The target is CcmA, a bactofilin-family protein from Paracoccaceae, possibly just one domain of it: MSNSSPAGKSVLASDLKITGDIVSKGSIEVMGEIDGSITADSVIVSHEGNVKGTIAAKTVDMRGSMNGKVDSGTLTLRSAAQVTAEVVYTTLSIESGAQVEGSFKIKKA

The starting binder is an antibody Fv: VH: DVQLQESGPSLVKPSQTLSLTCSVTGDSILVLLLSWIRKFPGNRLEYMGYVTRGGSTNYNPSLKSRISITRDTSKNQYYLDLNSVTTEDTATYYCANLFEYYWGQGTLVTVSA VL: DIVLTQSPATLSVTPGNSVSLSCRASQSINNNLHWYQQKSHESPRLLIKAASELMSGIPSRFSGSGSGTDFTLSINSVETEDFGMYFCQQDNLELATFGGGTKLEIK

The predicted pose of the binder on its target:
């Protein structure tokens, strides 16, 4: 029997447009448009998702569009990703087809 | 593993700004939100506010005119500035990760003429 | 603000006996209530998360119950190492608040 209470998952639907800051101890899936900051345990930006601003998370799975800054532990850029950002990461995976522009720096220990 | 450690002056004069640093050692991405809490003489705890790793802040309304919480992710440090202190600000100050419910060791700050 | 009221303020107990500490919220916080122990000159230590989830490394004599507005921390067969301050904390919304504390002391 599991005795854990995992943090929740929030899905921001494709018709949603948010300007502001999103703070969660759980997971966020972005299908809509975000202009601002996201801080969460994990972030998925879906193919239709579009983030302008800042993402800070332990894991980021980027399938859609990102403009701004990404501060992550594990960052995966999927084949449809369109990323223009300053990126700091511990582990980076880029799939063939991802469109990437900006700076990428590995985190210091 | 991640550890939090407060540092700064132990004595501040009234009307000055109290400035403290919380240093994060270990895997710093694990600290997504950093809170400041203080414990007054008499054991009352007060939540002062937070800053997220992404830069968002939220402050206790009773302190909003005097408080600033900032961070420098390249240095793995978080900062508390509390302006215009009085003797009523004498307390032990803690930084804490309240997403993960762990705290620094705390540092006593005395405000005295 | 959500006010947390802890009672009693002081609880005197002989080791080996069992006790219960109360925390009441001014409005419903569902299960978003956490219990800490703080001994002299130490930082708070989380005992119970989300009203009833015992943290790893905390003795099984500690347990938590309640939801909504009324919460209880129970200690079965108190040991000498258990004396100190106990605080409840809520984080139902972004601004956390703390109870006034219960001092557990030897009778």
């Amino acid at each position: 029997m599991s005795n854990s209470s995992p943090a929740g998952k929030s899905v921001l639907a494709s018709d949603l447009k948010i300007t502001g800051d999103i703070v969660s101890k759980g997971s966020i899936e972005v299908m809509g448009e975000i202009d601002g900051s996201i801080t969460a345990d994990s972030v998925i930006v879906s193919h239709e998702g579009n983030v302008k601003g800042t993402i800070a998370a332990k894991t980021v799975d980027m399938r859609g569009s990102m403009n701004g800054k990404v501060d992550s532990g594990t960052l995966t850029l999927r084949s449809a990703a369109q990323v223009t950002a300053e990126v700091v990461y511990t582990t980076l995976s880029i799939e063939s087809g991802a469109q990437v522009e900006g700076s990428f720096k590995i985190k210091k220990a | 593993d991640v550890q939090l450690q407060e540092s700064g002056p132990s004595l501040v004069k009234p009307s000055q700004t109290l400035s403290l640093t919380c240093s994060v050692t270990g895997d710093s991405i694990l600290v997504l939100l950093l809170s400041w809490i203080r414990k007054f003489p008499g054991n009352r705890l007060e939540y002062m506010g937070y800053v997220t790793r992404g830069g968002s802040t939220n402050y206790n309304p009773s302190l909003k005119s005097r408080i600033s919480i900032t961070r420098d992710t390249s240095k793995n440090q978080y900062y508390l500035d509390l302006n215009s202190v009085t003797t009523e600000d004498t307390a032990t100050y803690y930084c804490a990760n309240l997403f993960e419910y762990y705290w620094g060791q705390g540092t006593l700050v005395t405000v005295s003429a | 603000d959500i006010v947390l009221t802890q009672s009693p303020a002081t609880l005197s107990v002989t080791p080996g006996n069992s006790v219960s500490l109360s925390c009441r919220a001014s409005q419903s916080i569902n299960n978003n209530l956490h219990w800490y122990q703080q001994k002299s000159h130490e930082s708070p230590r989380l005992l119970i998360k989300a009203a009833s989830e015992l943290m790893s490394g905390i003795p099984s004599r500690f347990s938590g119950s309640g939801s909504g507005t009324d919460f209880t921390l129970s200690i079965n067969s108190v040991e000498t190492e258990d004396f100190g301050m106990y605080f409840c904390q809520q984080d139902n919304l972004e601004l956390a608040t703390f109870g006034g504390g219960t001092k557990l002391e030897i009778k």

The site spans target strands bearing D21, V23, T39, A56 and D71, and loops bearing K25, K58 and K107. Binder residues are marked heavy or light and numbered sequentially along each chain. All structures and binding effects here are computed rather than measured, so they may be mistaken. Each mutant is compared with the template, the best design up to that point.

Problem: Heavy T52, in CDR-H2, touches target V23 and T39 and hydrogen-bonds to T39. What does T52I do?

Solution: The mutant ranks far lower, and no reliable binding pose emerges. Isoleucine lacks threonine's hydroxyl, so this template may depend on the bond to T39.

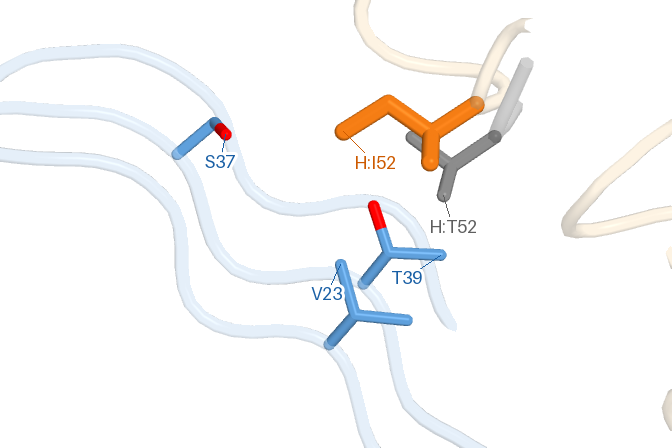
Heavy T52I near target V23, S37 and T39, with the old side chain gray, the new one orange and target residues blue. Here and below, any dashes link polar atoms that lie close in one sampled model; a bond that most other predictions lack is treated as absent in the text.

Problem: Heavy I29, in CDR-H1, lies against target A57, D71, S72, G73 and K107. Heavy R53, in CDR-H2, touches target A56 and forms a salt bridge with D71, close to the like-charged K107. How do I29T and R53Y fare together?

Solution: The pair is predicted to be very harmful, leaving the complex uncertain. Lost nonpolar surface or the lost salt bridge could be responsible, but this mutant cannot separate them.

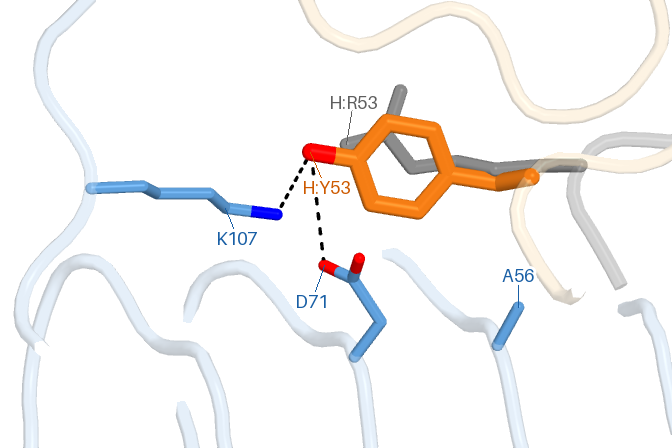
Heavy R53Y with target A56, D71 and K107.

Problem: What if heavy R53, between target A56, D71 and K107, takes the single change R53N?

Solution: The modelled interaction gets stronger, and this becomes the template. N53 touches A56 and hydrogen-bonds to D71, probably satisfying the acid without holding a positive charge near K107. The pose also shifts: heavy I29 leaves target A57, D71 and S72, heavy D27 reaches A109, and heavy S28 meets K107 and makes a backbone hydrogen bond with K108.

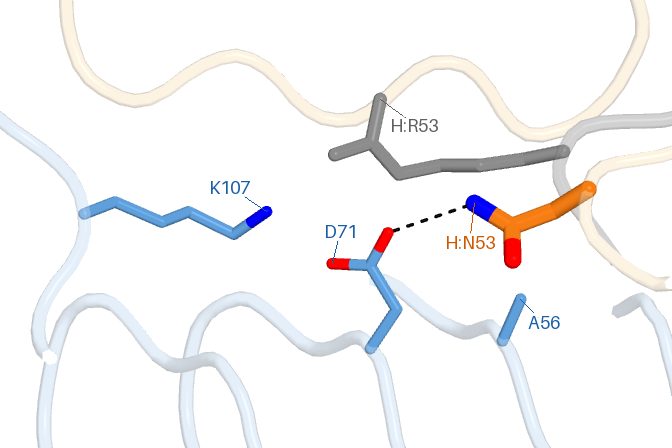
Heavy R53N with target A56, D71 and K107.

Problem: Heavy N53 now engages target A56 and D71. What follows from N53Y?

Solution: It ranks much lower. Tyrosine keeps both partners and a hydrogen bond to D71, but heavy S28 and I29 lose their backbone bonds to target K108 and K107, and heavy L30 trades K58 for A57. The rigid ring seems to unsettle neighboring CDR-H1.

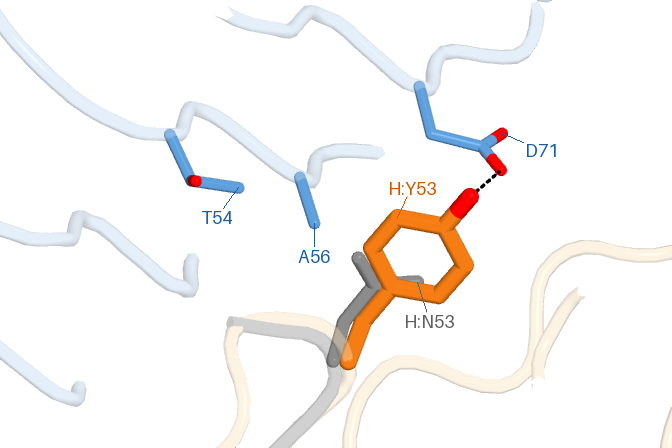
Heavy N53Y with target T54, A56 and D71.

Problem: Light E94, in CDR-L3, has no consistent contact with the target. How does E94L affect the design?

Solution: The change is predicted to be helpful and is carried forward. L94 rests against target V23 and K25, although heavy S28 loses touch with K107. Leucine plausibly suits the nonpolar surface offered by valine and the lysine's hydrocarbon stem.

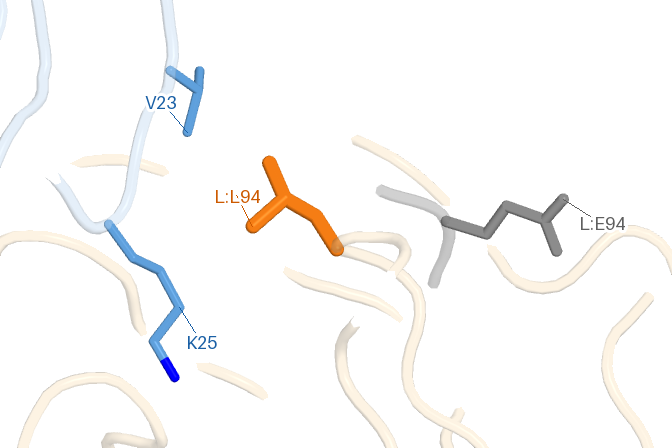
Light E94L with target V23 and K25, the old binder laid onto the new pose.

Problem: Heavy I29 now hydrogen-bonds to target K107 through its backbone. What happens with I29T alone?

Solution: The mutant falls far below the template, with no dependable pose. Threonine could make the same backbone bond, so the contacts do not explain this. Perhaps isoleucine's nonpolar bulk supports the loop's shape.

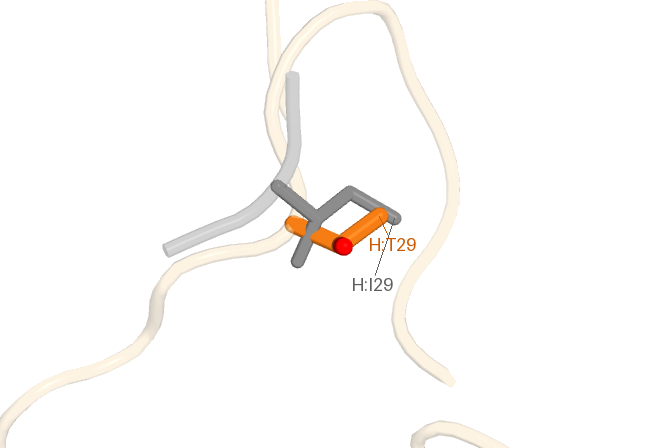
Heavy I29T, with no target residue near enough to be drawn.

Problem: Beside heavy I29 and its bond to target K107, heavy L30 contacts K58, D71 and S72. What comes of combining I29T with L30S?

Solution: Again the rank drops sharply and the placement is uncertain. Both changes make CDR-H1 smaller and more polar. Since I29T is already very harmful in the predictions, this says little about L30S itself.

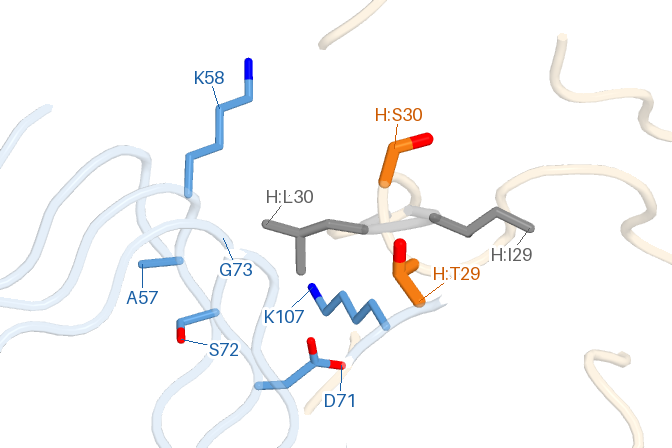
Heavy L30S and I29T with target A57, K58, D71, S72, G73 and K107.

Problem: With light L94 in place, heavy N53 still touches target A56 and bonds to D71. What does N53Y do here?

Solution: The modelled interaction gets much weaker. Y53 retains the local contacts and heavy L30 gains target A57, but the CDR-H1 backbone bonds to K107 and K108 vanish, as does heavy D27's contact with A109. The repeated pattern suggests that the cost lies in the adjacent loop.

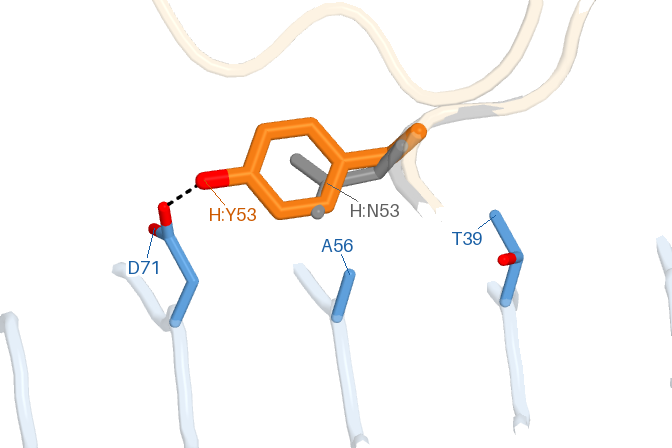
Heavy N53Y with target T39, A56 and D71.

Problem: Light D91, in CDR-L3, forms a salt bridge with target K25. What is the effect of D91R?

Solution: It is predicted to be very harmful, and no convincing pose is found. Reversing the charge probably turns attraction to the lysine into repulsion.

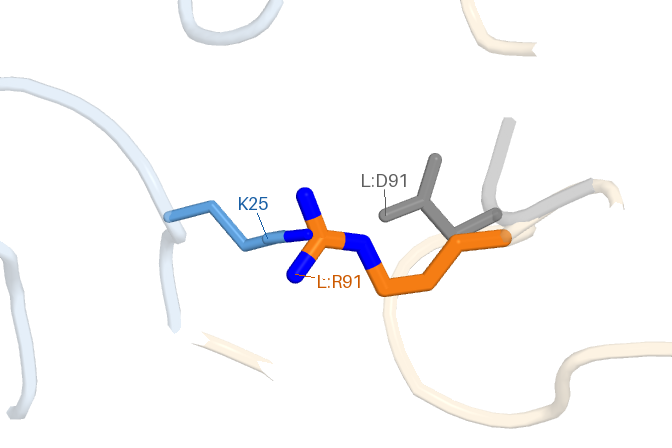
Light D91R with target K25, the mutant laid onto the template's pose.

Problem: Heavy L30 sits against target K58, D71 and S72. How does L30S fare by itself?

Solution: This mutant ranks far lower, with an unresolved binding position. Serine is likely too short and polar to cover the same surface, so each of the two CDR-H1 changes is costly alone.

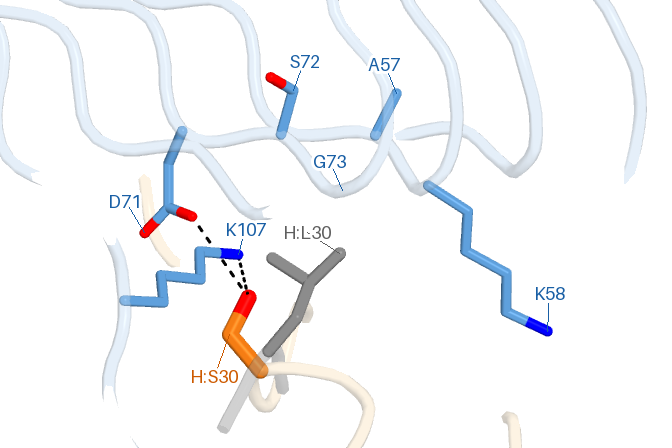
Heavy L30S with target A57, K58, D71, S72, G73 and K107.

Problem: Heavy Y101, in CDR-H3, hydrogen-bonds to target K25. What does Y101L do?

Solution: The rank is about the same, and the template stays. L101 makes no lasting target contact, while light D91 gains a backbone hydrogen bond with K25. The tyrosine's bond appears dispensable, perhaps because the lysine has other partners.

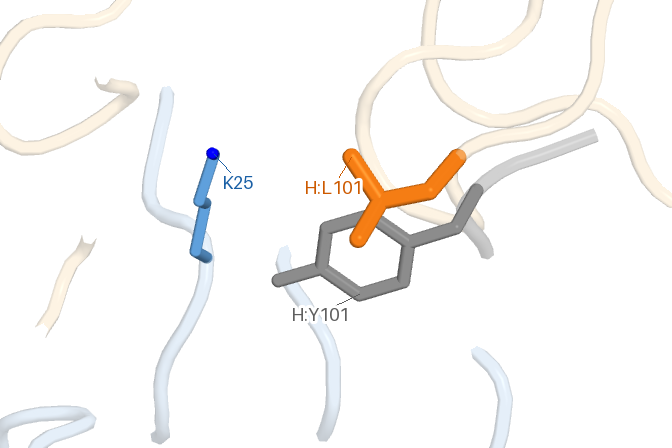
Heavy Y101L with target K25.

Problem: Heavy T52 now touches target V23 and T39 without a hydrogen bond, and heavy L98, in CDR-H3, has a backbone bond with K25. What do T52I and L98D do together?

Solution: The mutant ranks higher, and both changes enter the template. D98 keeps the backbone bond and adds a salt bridge to K25, while I52 touches D21 and V23. Heavy F99 gains target A40 and D41, heavy S28 gains T90, and heavy S56 sits less closely against D21.

The salt bridge is an appealing explanation, but neither change is tested alone on this template. Isoleucine may be acceptable now, despite its earlier result, because there is no bond to T39 left to lose.

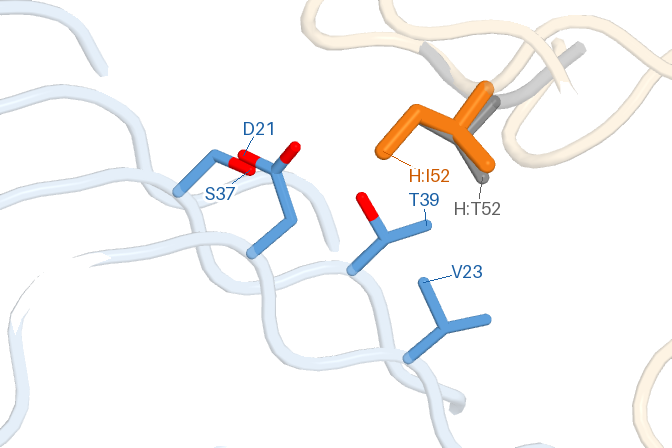
Heavy T52I with target D21, V23, S37 and T39.

Problem: Light D91 still pairs with target K25. What happens with D91E?

Solution: The change is predicted to be harmless but brings no clear gain, so it is not kept. E91 preserves the salt bridge and leans on K25, while heavy F99 loses target D41. Taken with D91R, this suggests that charge matters more here than exact length.

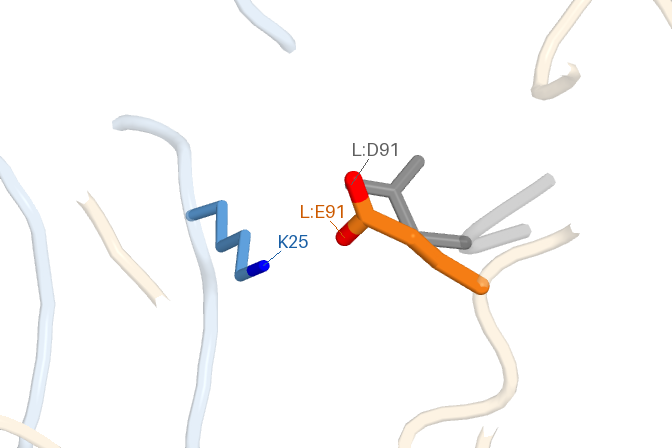
Light D91E with target K25.

Problem: Heavy S28 touches target T90 and shares a backbone hydrogen bond with K108. How does S28G fare?

Solution: The modelled interaction is essentially unchanged, and the template stands. Glycine loses T90 but keeps the bond to K108, so the main chain probably does the useful work.

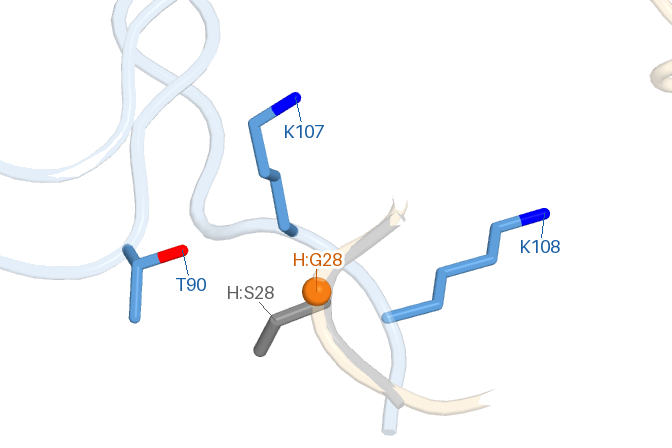
Heavy S28G with target T90, K107 and K108.

Problem: Heavy D27, in CDR-H1, touches target A109. What does D27S do?

Solution: It ranks about level and is not adopted. S27 still meets A109, though heavy S28 loses target T90. This contact apparently needs no negative charge.

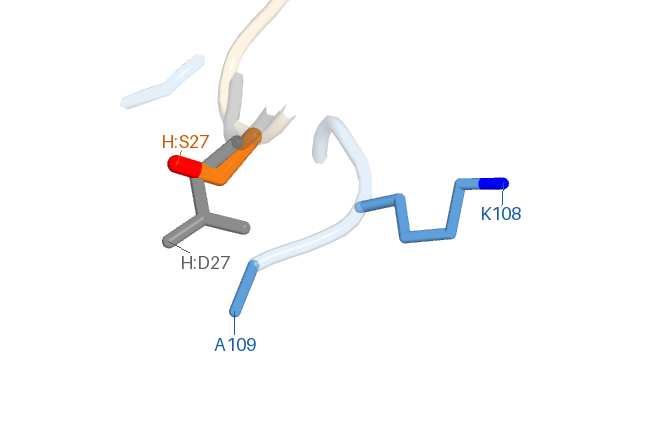
Heavy D27S with target K108 and A109.

The best design carries heavy T52I, R53N and L98D with light E94L. It ranks far above the start, and its interface is confidently predicted: VH: DVQLQESGPSLVKPSQTLSLTCSVTGDSILVLLLSWIRKFPGNRLEYMGYVINGGSTNYNPSLKSRISITRDTSKNQYYLDLNSVTTEDTATYYCANDFEYYWGQGTLVTVSA VL: DIVLTQSPATLSVTPGNSVSLSCRASQSINNNLHWYQQKSHESPRLLIKAASELMSGIPSRFSGSGSGTDFTLSINSVETEDFGMYFCQQDNLLLATFGGGTKLEIK

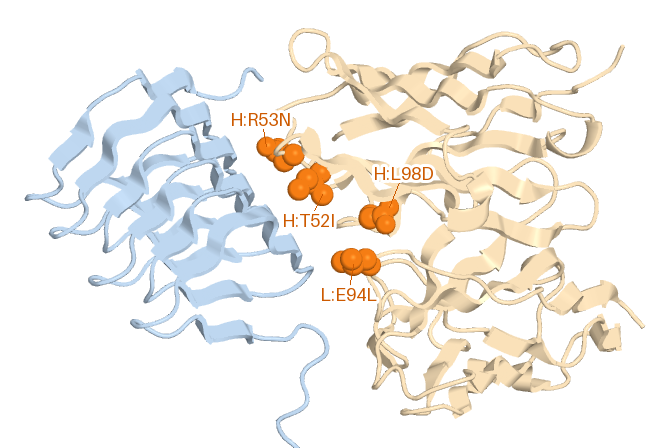
The final complex, with the target pale blue, the binder pale orange and side chains that differ from the start as orange spheres.

The predictions favor acidic partners for target K25: aspartate or glutamate at light 91, and aspartate at heavy 98, which is tested only alongside I52. They prefer leucine to glutamate at light 94, though its contacts with target V23 and K25 are not evident in the final model. At heavy 53 they favor a compact, neutral hydrogen-bond partner for target D71. In CDR-H1 they favor nonpolar I29 and L30, with the loop's backbone bonded to target K107 and K108.

Heavy L32 against target T39, A56 and A57, heavy F99 across S24, K25 and T39 to D41, and heavy E100 paired with K58 also carry the modelled interface, but are never varied. Heavy 27, 28 and 101 tolerate the changes tried.

The predictions argue against arginine at light 91, tyrosine at heavy 53, small polar residues at heavy 29 or 30, and removing the hydroxyl at heavy 52 while it bonds to target T39.